# Mutating a minibinder against a Bacillaceae CBS domain-containing protein

The target was a CBS domain-containing protein from Bacillaceae.

Target sequence: MKVAEVMTADVDCCTPENSCTEAAVKMKDLDVGVIPICENEKLLGIITDRDIVVKGLANNLSGESSISKLMTNDVVSGTKEMSVEEAANIMSQHQIRRLPIVENDKLVGIVSLGDLAVSHQSDEKSGKTLENISVPAEPNK

Starting binder: SELYDAINELANAINNFNEDDPEDAEELRELLEIAEEILEEYEQSGEEDEYIKEAKAILKAIINYAKERFAYRRYRHQ

Here is the predicted structure of the unmutated complex.
């Protein structure tokens, strides 16, 4: 299975000059906790809702402050043609739960550990049948 | 398969983790121990099935993430 098959491909970005408010509005409108930061389609970093709260508001930065002050610049990335195994190994090695996907220096998607876990369960003809049989009797503990 | 069950149980425990609930911390610790034993067994088998290789890599990534998150939360509470 390839990363291209499981990644979120329609990724909305901010630029480094966007304000914290603009990033927060995107997070709200898209119902996400992370926004990639790009310039000329090039991935420069990421910003999370936690970054805005903990690094921004908790340090008295206004909502008009540039997200470049808060963003994570040293971002590990993968490729579309990378296997799910290779992506999982990178995420394990770097202890990250979200991997930006870059092709020709451009951001083309993001894959998460949740996406990988769900995609593995998408061998559905056997796994889903077994899950449906046990759902009423197997509460998660 | 055991790998599939471990992936699903760990992912659910992480997604539903409430740091204020000591049962969640105990459950996560137990699931991590079980998951590491399962992973070790499959590493010794030397299987090269693409499905198994993917499942091992995913489980390893989830284990490493959970260990880092658990240690971080405990230090933040001190």
């Amino acid at each position: 299975m390839k990363v291209a098959e499981v990644m979120t491909a329609d990724v909305d970005c901010c630029t480094p000059e966007n304000s914290c408010t603009e990033a927060a509005v995107k997070m709200k409108d898209l119902d996400v906790g992370v926004i990639p930061i790009c310039e000329n389609e090039k991935l420069l970093g990421i910003i999370t809702d936690r970054d805005i709260v903990v690094k921004g508001l908790a340090n008295n930065l206004s909502g008009e402050s540039s997200i470049s002050k808060l963003m994570t610049n040293d971002v590990v990335s993968g490729t579309k043609e990378m296997s799910v195994e290779e992506a999982a190994n990178i995420m394990s090695q770097h202890q990250i739960r979200r991997l930006p996907i870059v092709e020709n220096d451009k951001l083309v998607g993001i894959v998460s550990l949740g996406d990988l876990a769900v995609s593995h369960q998408s061998d559905e003809k056997s796994g889903k049948t077994l899950e449906n049989i046990s759902v009423p009797a197997e509460p998660n503990k | 398969s055991e790998l599939y069950d471990a992936i699903n149980e760990l992912a659910n425990a992480i997604n539903n983790f409430n740091e204020d609930d000591p049962e969640d911390a105990e459950e996560l610790r137990e699931l991590l121990e079980i998951a590491e034993e399962i992973l070790e067994e499959y590493e010794q088998s030397g299987e090269e099935d693409e499905y198994i290789k993917e499942a091992k890599a995913i489980l390893k990534a989830i284990i490493n993430y959970a260990k880092e998150r658990f240690a971080y939360r405990r230090y933040r509470h001190q």

None of these binders was made or assayed, so every structure and outcome is a prediction.

## E54D and Y65Q

The first variant combined E54D and Y65Q in binder helix 3, and it ranked about level with the starting design, which remained the parent. D54 kept the hydrogen bond that E54 had made to the backbone of target M1 and added contacts with target V84, E85 and H120, but its negative charge lay close to that of E85. Y65 had rested against target R97 and L113, whereas Q65 reached only R97. Gains and losses may have cancelled.

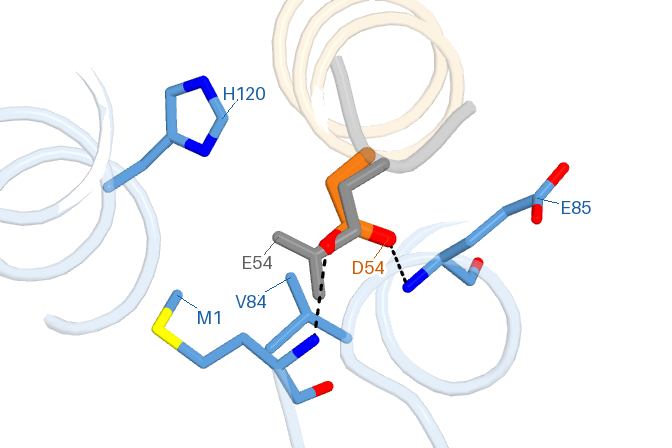
E54D beside target M1, V84, E85 and H120, with the old side chain in gray, the new one in orange and target residues in blue. Each close-up shows one of several predicted models, with close polar atoms joined by dashes; the text follows the consensus of the predictions, so the two can differ.

## Y4W and A57S

With Y4W in helix 1 and A57S in helix 3, the binder underperformed in silico, and neither mutation was kept. In the parent, Y4 lay against target Q121 and A57 against target E85. The variant could not be placed reliably on the target, so there were no new contacts to explain the decline.

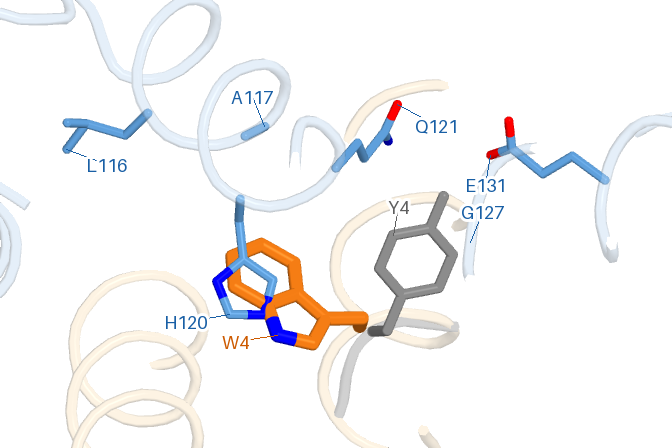
Y4W, overlaid on the parent's pose, near target L116, A117, H120 and Q121.

## N15D and A55G

Computed binding went up with N15D in helix 1 and A55G in helix 3, and this variant became the parent. N15 had lacked a stable partner, but the negatively charged D15 formed a salt bridge with target R97. Glycine gave up the contact between A55 and target H120. The binder shifted, bringing its N8, A11 and I14 against target A117, L113 and R97, respectively. The salt bridge was a plausible source of the gain, although neither mutation was tried alone.

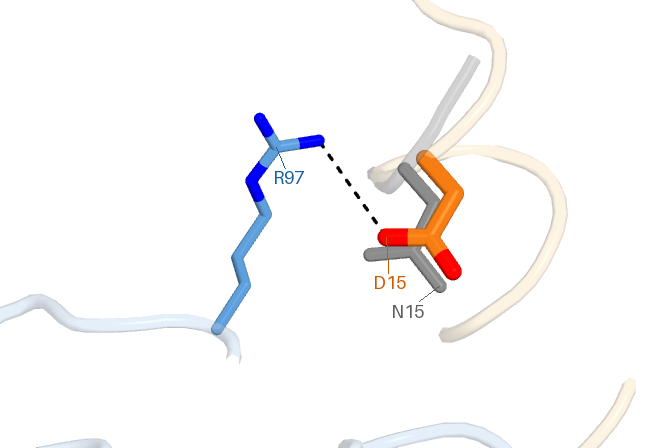
N15D and target R97, with the old binder overlaid on the new pose.

## Y65Q

On its own, Y65Q ranked worse than the new parent and was dropped. Here Y65 had spread across target S92, Q95, I96, R97 and L113, with backbone hydrogen bonds to S92 and Q95. Q65 retained only R97 and L113. A narrow, polar amide probably could not replace the broad surface of the aromatic ring.

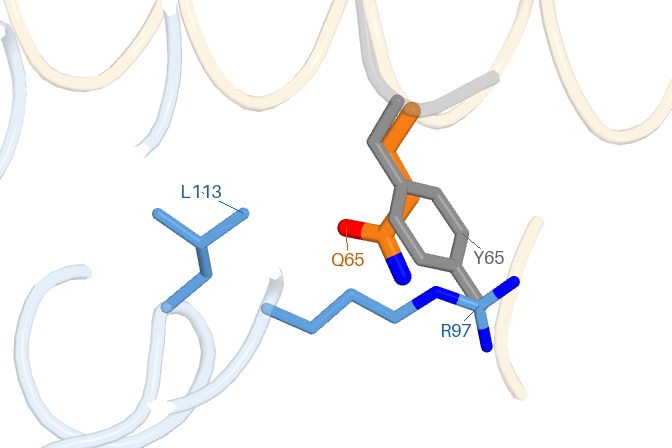
Y65Q beside target R97 and L113, with the old binder overlaid on the new pose.

## E54D and Y65Q on the N15D, A55G parent

Applied to the current parent, E54D with Y65Q was predicted to diminish binding, and the pair was discarded. D54 added hydrogen bonds to target H120 and the backbone of E85, while Q65 touched only target R97. The same pair had been neutral in the starting design. Y65 made more extensive contacts in this parent, so there was perhaps more to lose.

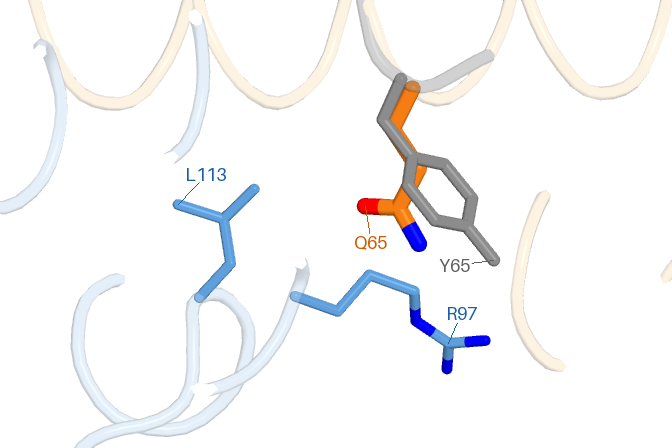
Y65Q from the double mutant, near target R97 and L113, with the old binder overlaid on the new pose.

## K53R and E68K

Two helix 3 mutations, K53R and E68K, left computed binding essentially unchanged and were not adopted. R53 formed a salt bridge with target E85, where K53 had made no lasting contact, and K68 lay against target Q95 as E68 had. Binder E54 also moved close to E85, and that repulsion may have offset the new attraction.

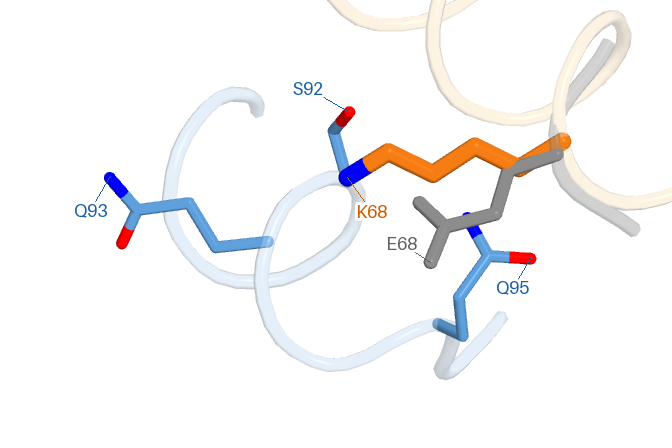
E68K near target S92, Q93 and Q95.

## E54D

The predicted effect of E54D alone was negative, so the parent kept its glutamate. Like E54, D54 touched target V84 and hydrogen-bonded to the backbone of target M1. However, the binder shifted, and Y65 lost its backbone hydrogen bond to target S92. Aspartate has the same charge but is one methylene shorter, so holding the same partners may have pulled other residues out of position.

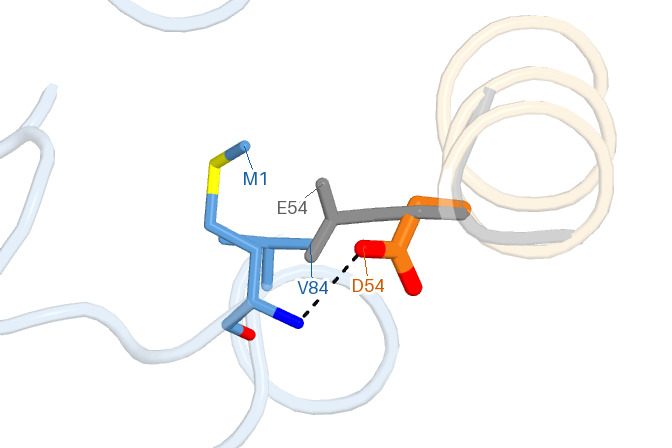
E54D beside target M1 and V84, with the old binder overlaid on the new pose.

## Y4F and E54S

The variant carrying Y4F and E54S ranked far worse and was set aside. F4 kept the tyrosine's contact with target H120 and added Q121 and E124. S54 lost the glutamate's hold on target M1 and V84 and merely grazed E85. Insufficient reach at position 54 would agree with the E54D result, but Y4F may have contributed too.

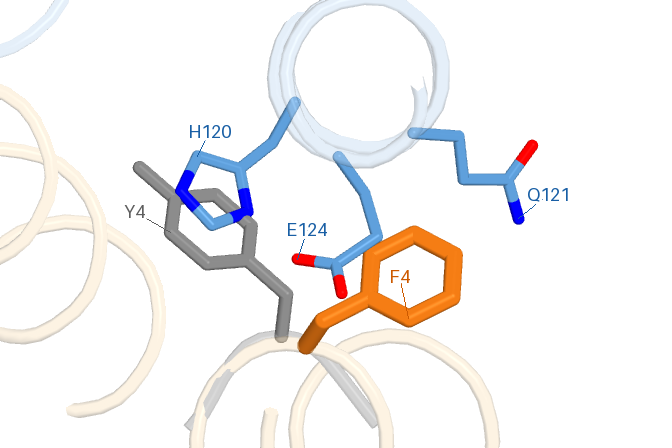
Y4F near target H120, Q121 and E124, with the old binder overlaid on the new pose.

## E40K and K60Q

E40K in helix 2 and K60Q in helix 3 had a neutral predicted effect, and the parent stayed as it was. Neither position engaged the target consistently before or after mutation, which probably explains why even a charge reversal mattered little.

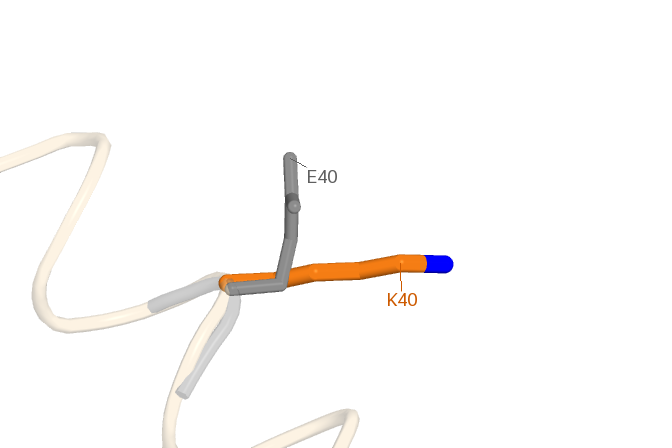
E40K, with the old binder overlaid on the new pose and no target residue close enough to draw.

## A57I and I62V

With A57I and I62V in helix 3, the binder performed much like its parent in silico, and neither was carried forward. I57 leaned on target E85 just as alanine had, so its extra bulk found no new partner. At position 62, isoleucine and valine both only brushed target L113.

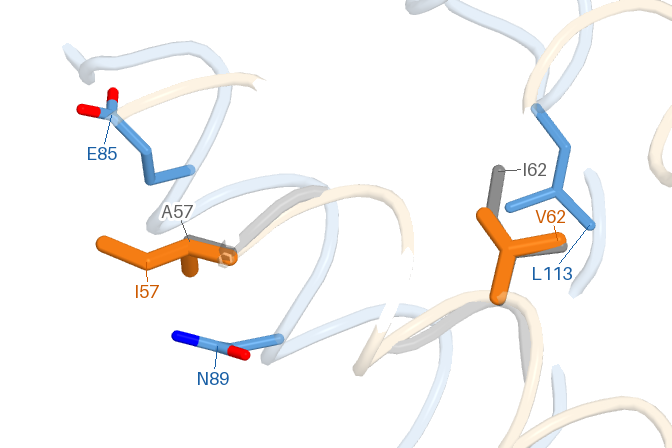
A57I and I62V near target E85, N89 and L113, with the old binder overlaid on the new pose.

## Y4S

Y4S was predicted to boost binding, and it joined N15D and A55G in the parent. Y4 had lain against target H120, whereas the small serine only skimmed Q121. As the binder shifted, helix 3 engaged H120: binder Y51 hydrogen-bonded to its backbone and I58 settled against it. Removing the ring may have made room for this arrangement, consistent with the poor showing of both variants that put another aromatic at position 4.

The helix 1 contacts gained earlier by N8, A11 and I14 disappeared. They had also vanished in several lower-ranking variants, so their loss was a poor guide to the outcome.

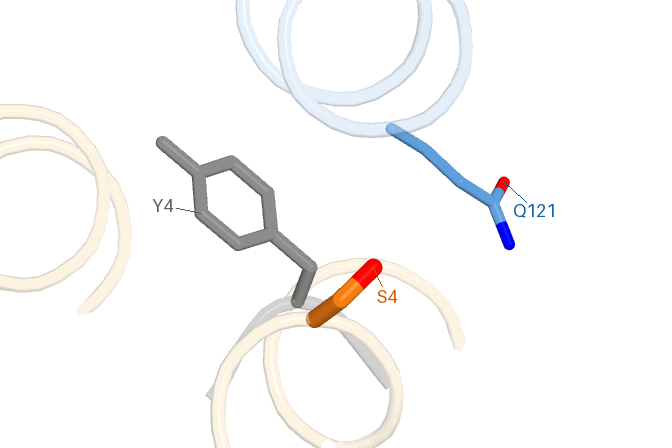
Y4S beside target Q121, with the old binder overlaid on the new pose.

## I7T and G55N

Computed binding fell sharply with I7T in helix 1 and G55N in helix 3, and both were dropped. T7 still met target A117, although with less hydrophobic surface than isoleucine offered. N55 pressed against target H120, which glycine had scarcely reached. Poorer packing at A117 or crowding at H120 could have been responsible, and new backbone hydrogen bonds elsewhere did not compensate.

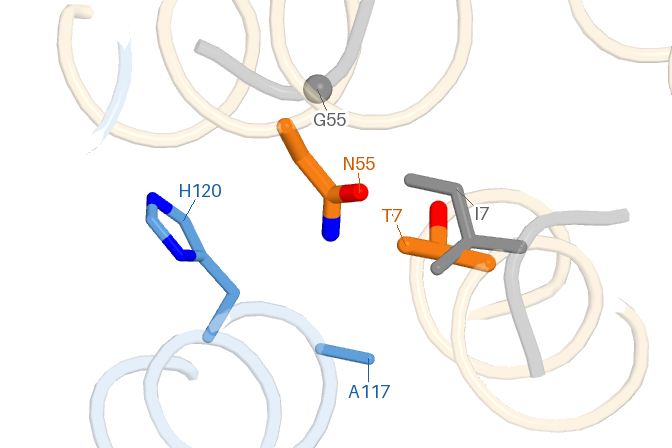
I7T and G55N with target A117 and H120.

## K53R

Tried alone, K53R made no real difference to the ranking and was not kept. K53 had been at the edge of contact with target E85, while R53 lay against it and formed a salt bridge. As before, that bridge brought no net gain, perhaps because pairing the charges barely repaid the cost of shedding their water.

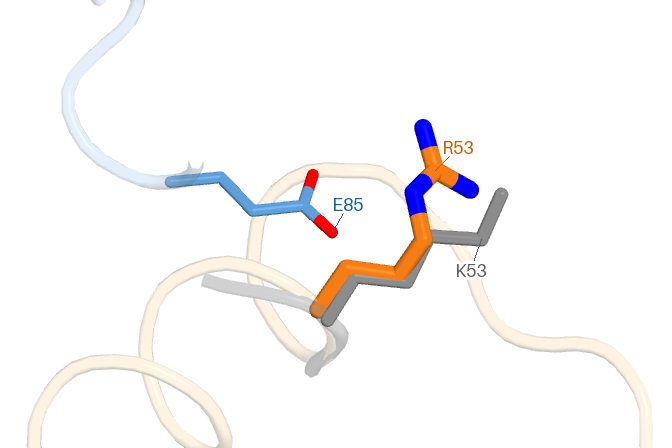
K53R beside target E85.

## E40K

The single mutation E40K left computed binding about where it was, and the parent was retained. Neither glutamate nor lysine found a steady target partner from this helix 2 position, matching the earlier result with K60Q.

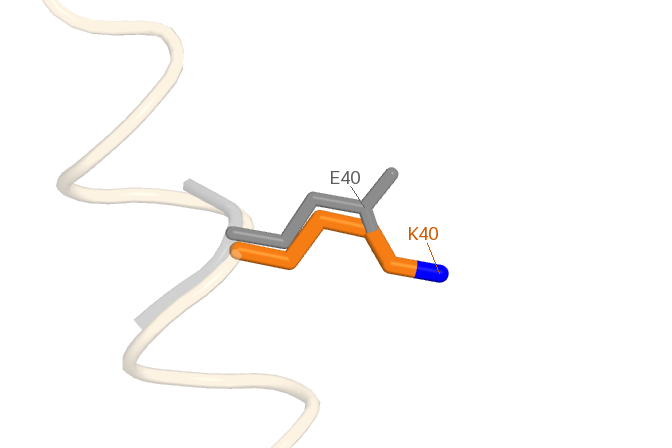
E40K, with no target residue near enough to be shown.

## N64Q

N64Q, in helix 3, underperformed the parent in silico and was rejected. N64 had hydrogen-bonded to target S92, but Q64 made only glancing contact with S92 and Q95. Both side chains end in an amide, so the extra methylene probably carried that group beyond a good bonding position.

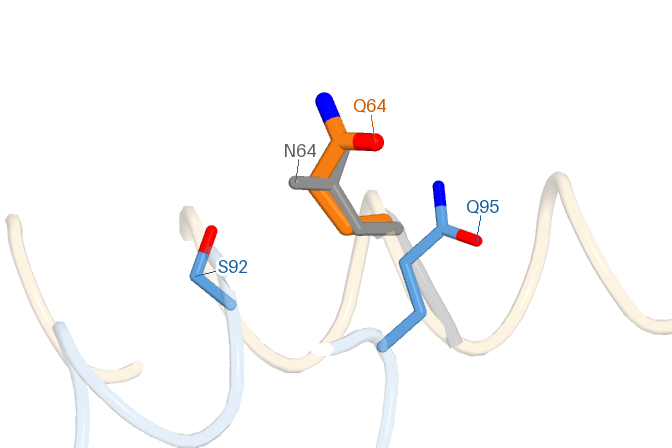
N64Q near target S92 and Q95.

## E54Q and K60P

Together, E54Q and K60P had a strongly negative predicted effect, and the parent was unchanged. Q54 preserved the contact with target V84 and the hydrogen bond to H120, while exchanging M1 for E85. Position 60 hardly touched target S92 in either form. These modest differences did not explain so large a fall. Proline lacks a backbone NH and may have destabilized helix 3, although the lost charge at position 54 could also have mattered.

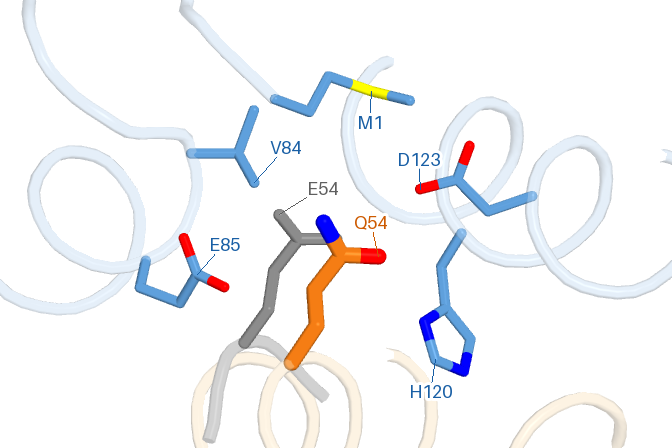
E54Q among target M1, V84, E85, H120 and D123.

## G55A and I62V

Combining the reversion G55A with I62V made the design rank far worse, so neither was kept. A55 again pressed on target H120, and V62 largely lost the contact that I62 made with target L113 in this parent. I62V had been tolerated alongside A57I, but at that stage I62 had little contact to lose. Either a gap at L113 or crowding at H120 could account for the result.

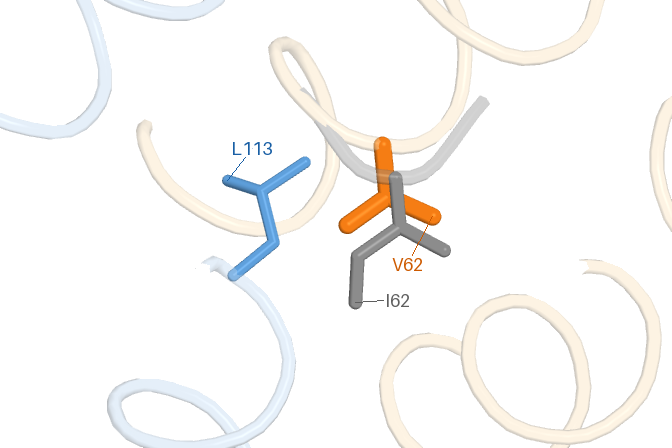
I62V beside target L113.

## A11L and K56M

The variant with A11L in helix 1 and K56M in helix 3 outperformed the parent in silico and replaced it. A11 had only grazed target A117, whereas the longer leucine reached target L113 and formed a hydrophobic contact. Binder A61 also gained contact with target M91, and N64 hydrogen-bonded to the backbone of target S92. Position 56 had no stable target contact either way, making L11 the likelier contributor, although the two mutations were not separated.

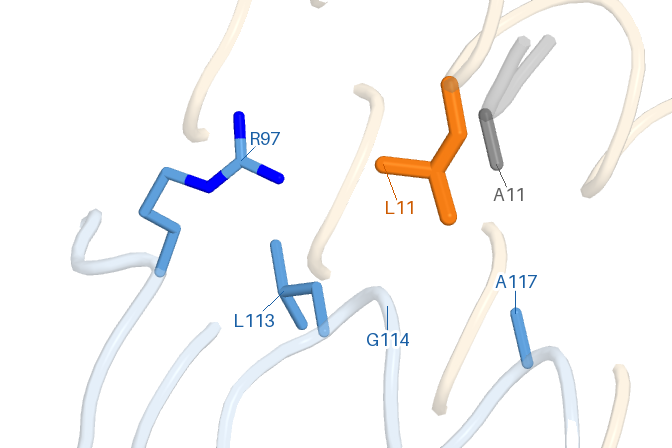
A11L near target R97, L113, G114 and A117.

## The final design

The best design carried Y4S, A11L, N15D, A55G and K56M. It ranked far better than the starting binder, and its interface was predicted with confidence.

Final binder: SELSDAINELLNAIDNFNEDDPEDAEELRELLEIAEEILEEYEQSGEEDEYIKEGMAILKAIINYAKERFAYRRYRHQ

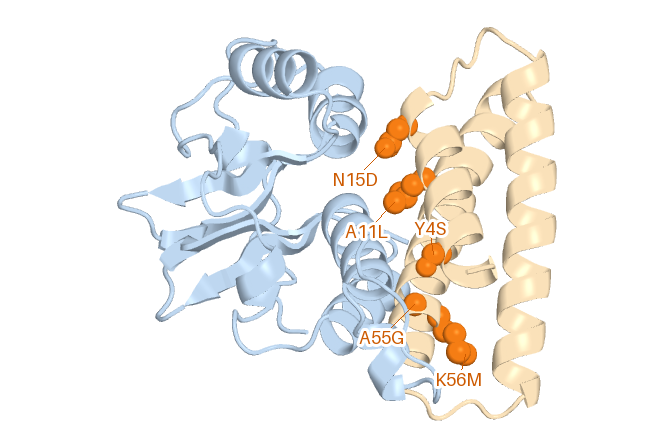
The final complex, with the target in pale blue, the binder in pale orange and side chains that differ from the start as orange spheres.

## What this target wants from a binder

The predictions favored a hydrophobic face built from binder helices 1 and 3. L11, I62 and Y65 gathered around target L113, and I7 covered target A117. I58 lay against target V84, L116 and H120, and A61 against target M91 and S92. At position 65, which also met target I96 and R97, the aromatic tyrosine was preferred to glutamine once D15 and G55 were present.

Around that face, the predictions favored polar side chains of suitable length: aspartate at 15 for target R97, glutamate at 54 for target V84 and H120, and asparagine at 64 for target S92. The best-ranked designs had small residues at 4 and 55, leaving target H120 to binder Y51, E54 and I58. In the final model, binder S1 and S4 both hydrogen-bonded to target E124.

The clearest things to avoid were shortening E54, lengthening N64, replacing Y65 with glutamine and keeping an aromatic at position 4. Paired mutations also argued, less directly, against a side chain larger than glycine's at 55, threonine at 7 and proline within helix 3. An extra salt bridge to target E85 and charge changes away from the interface offered no predicted benefit.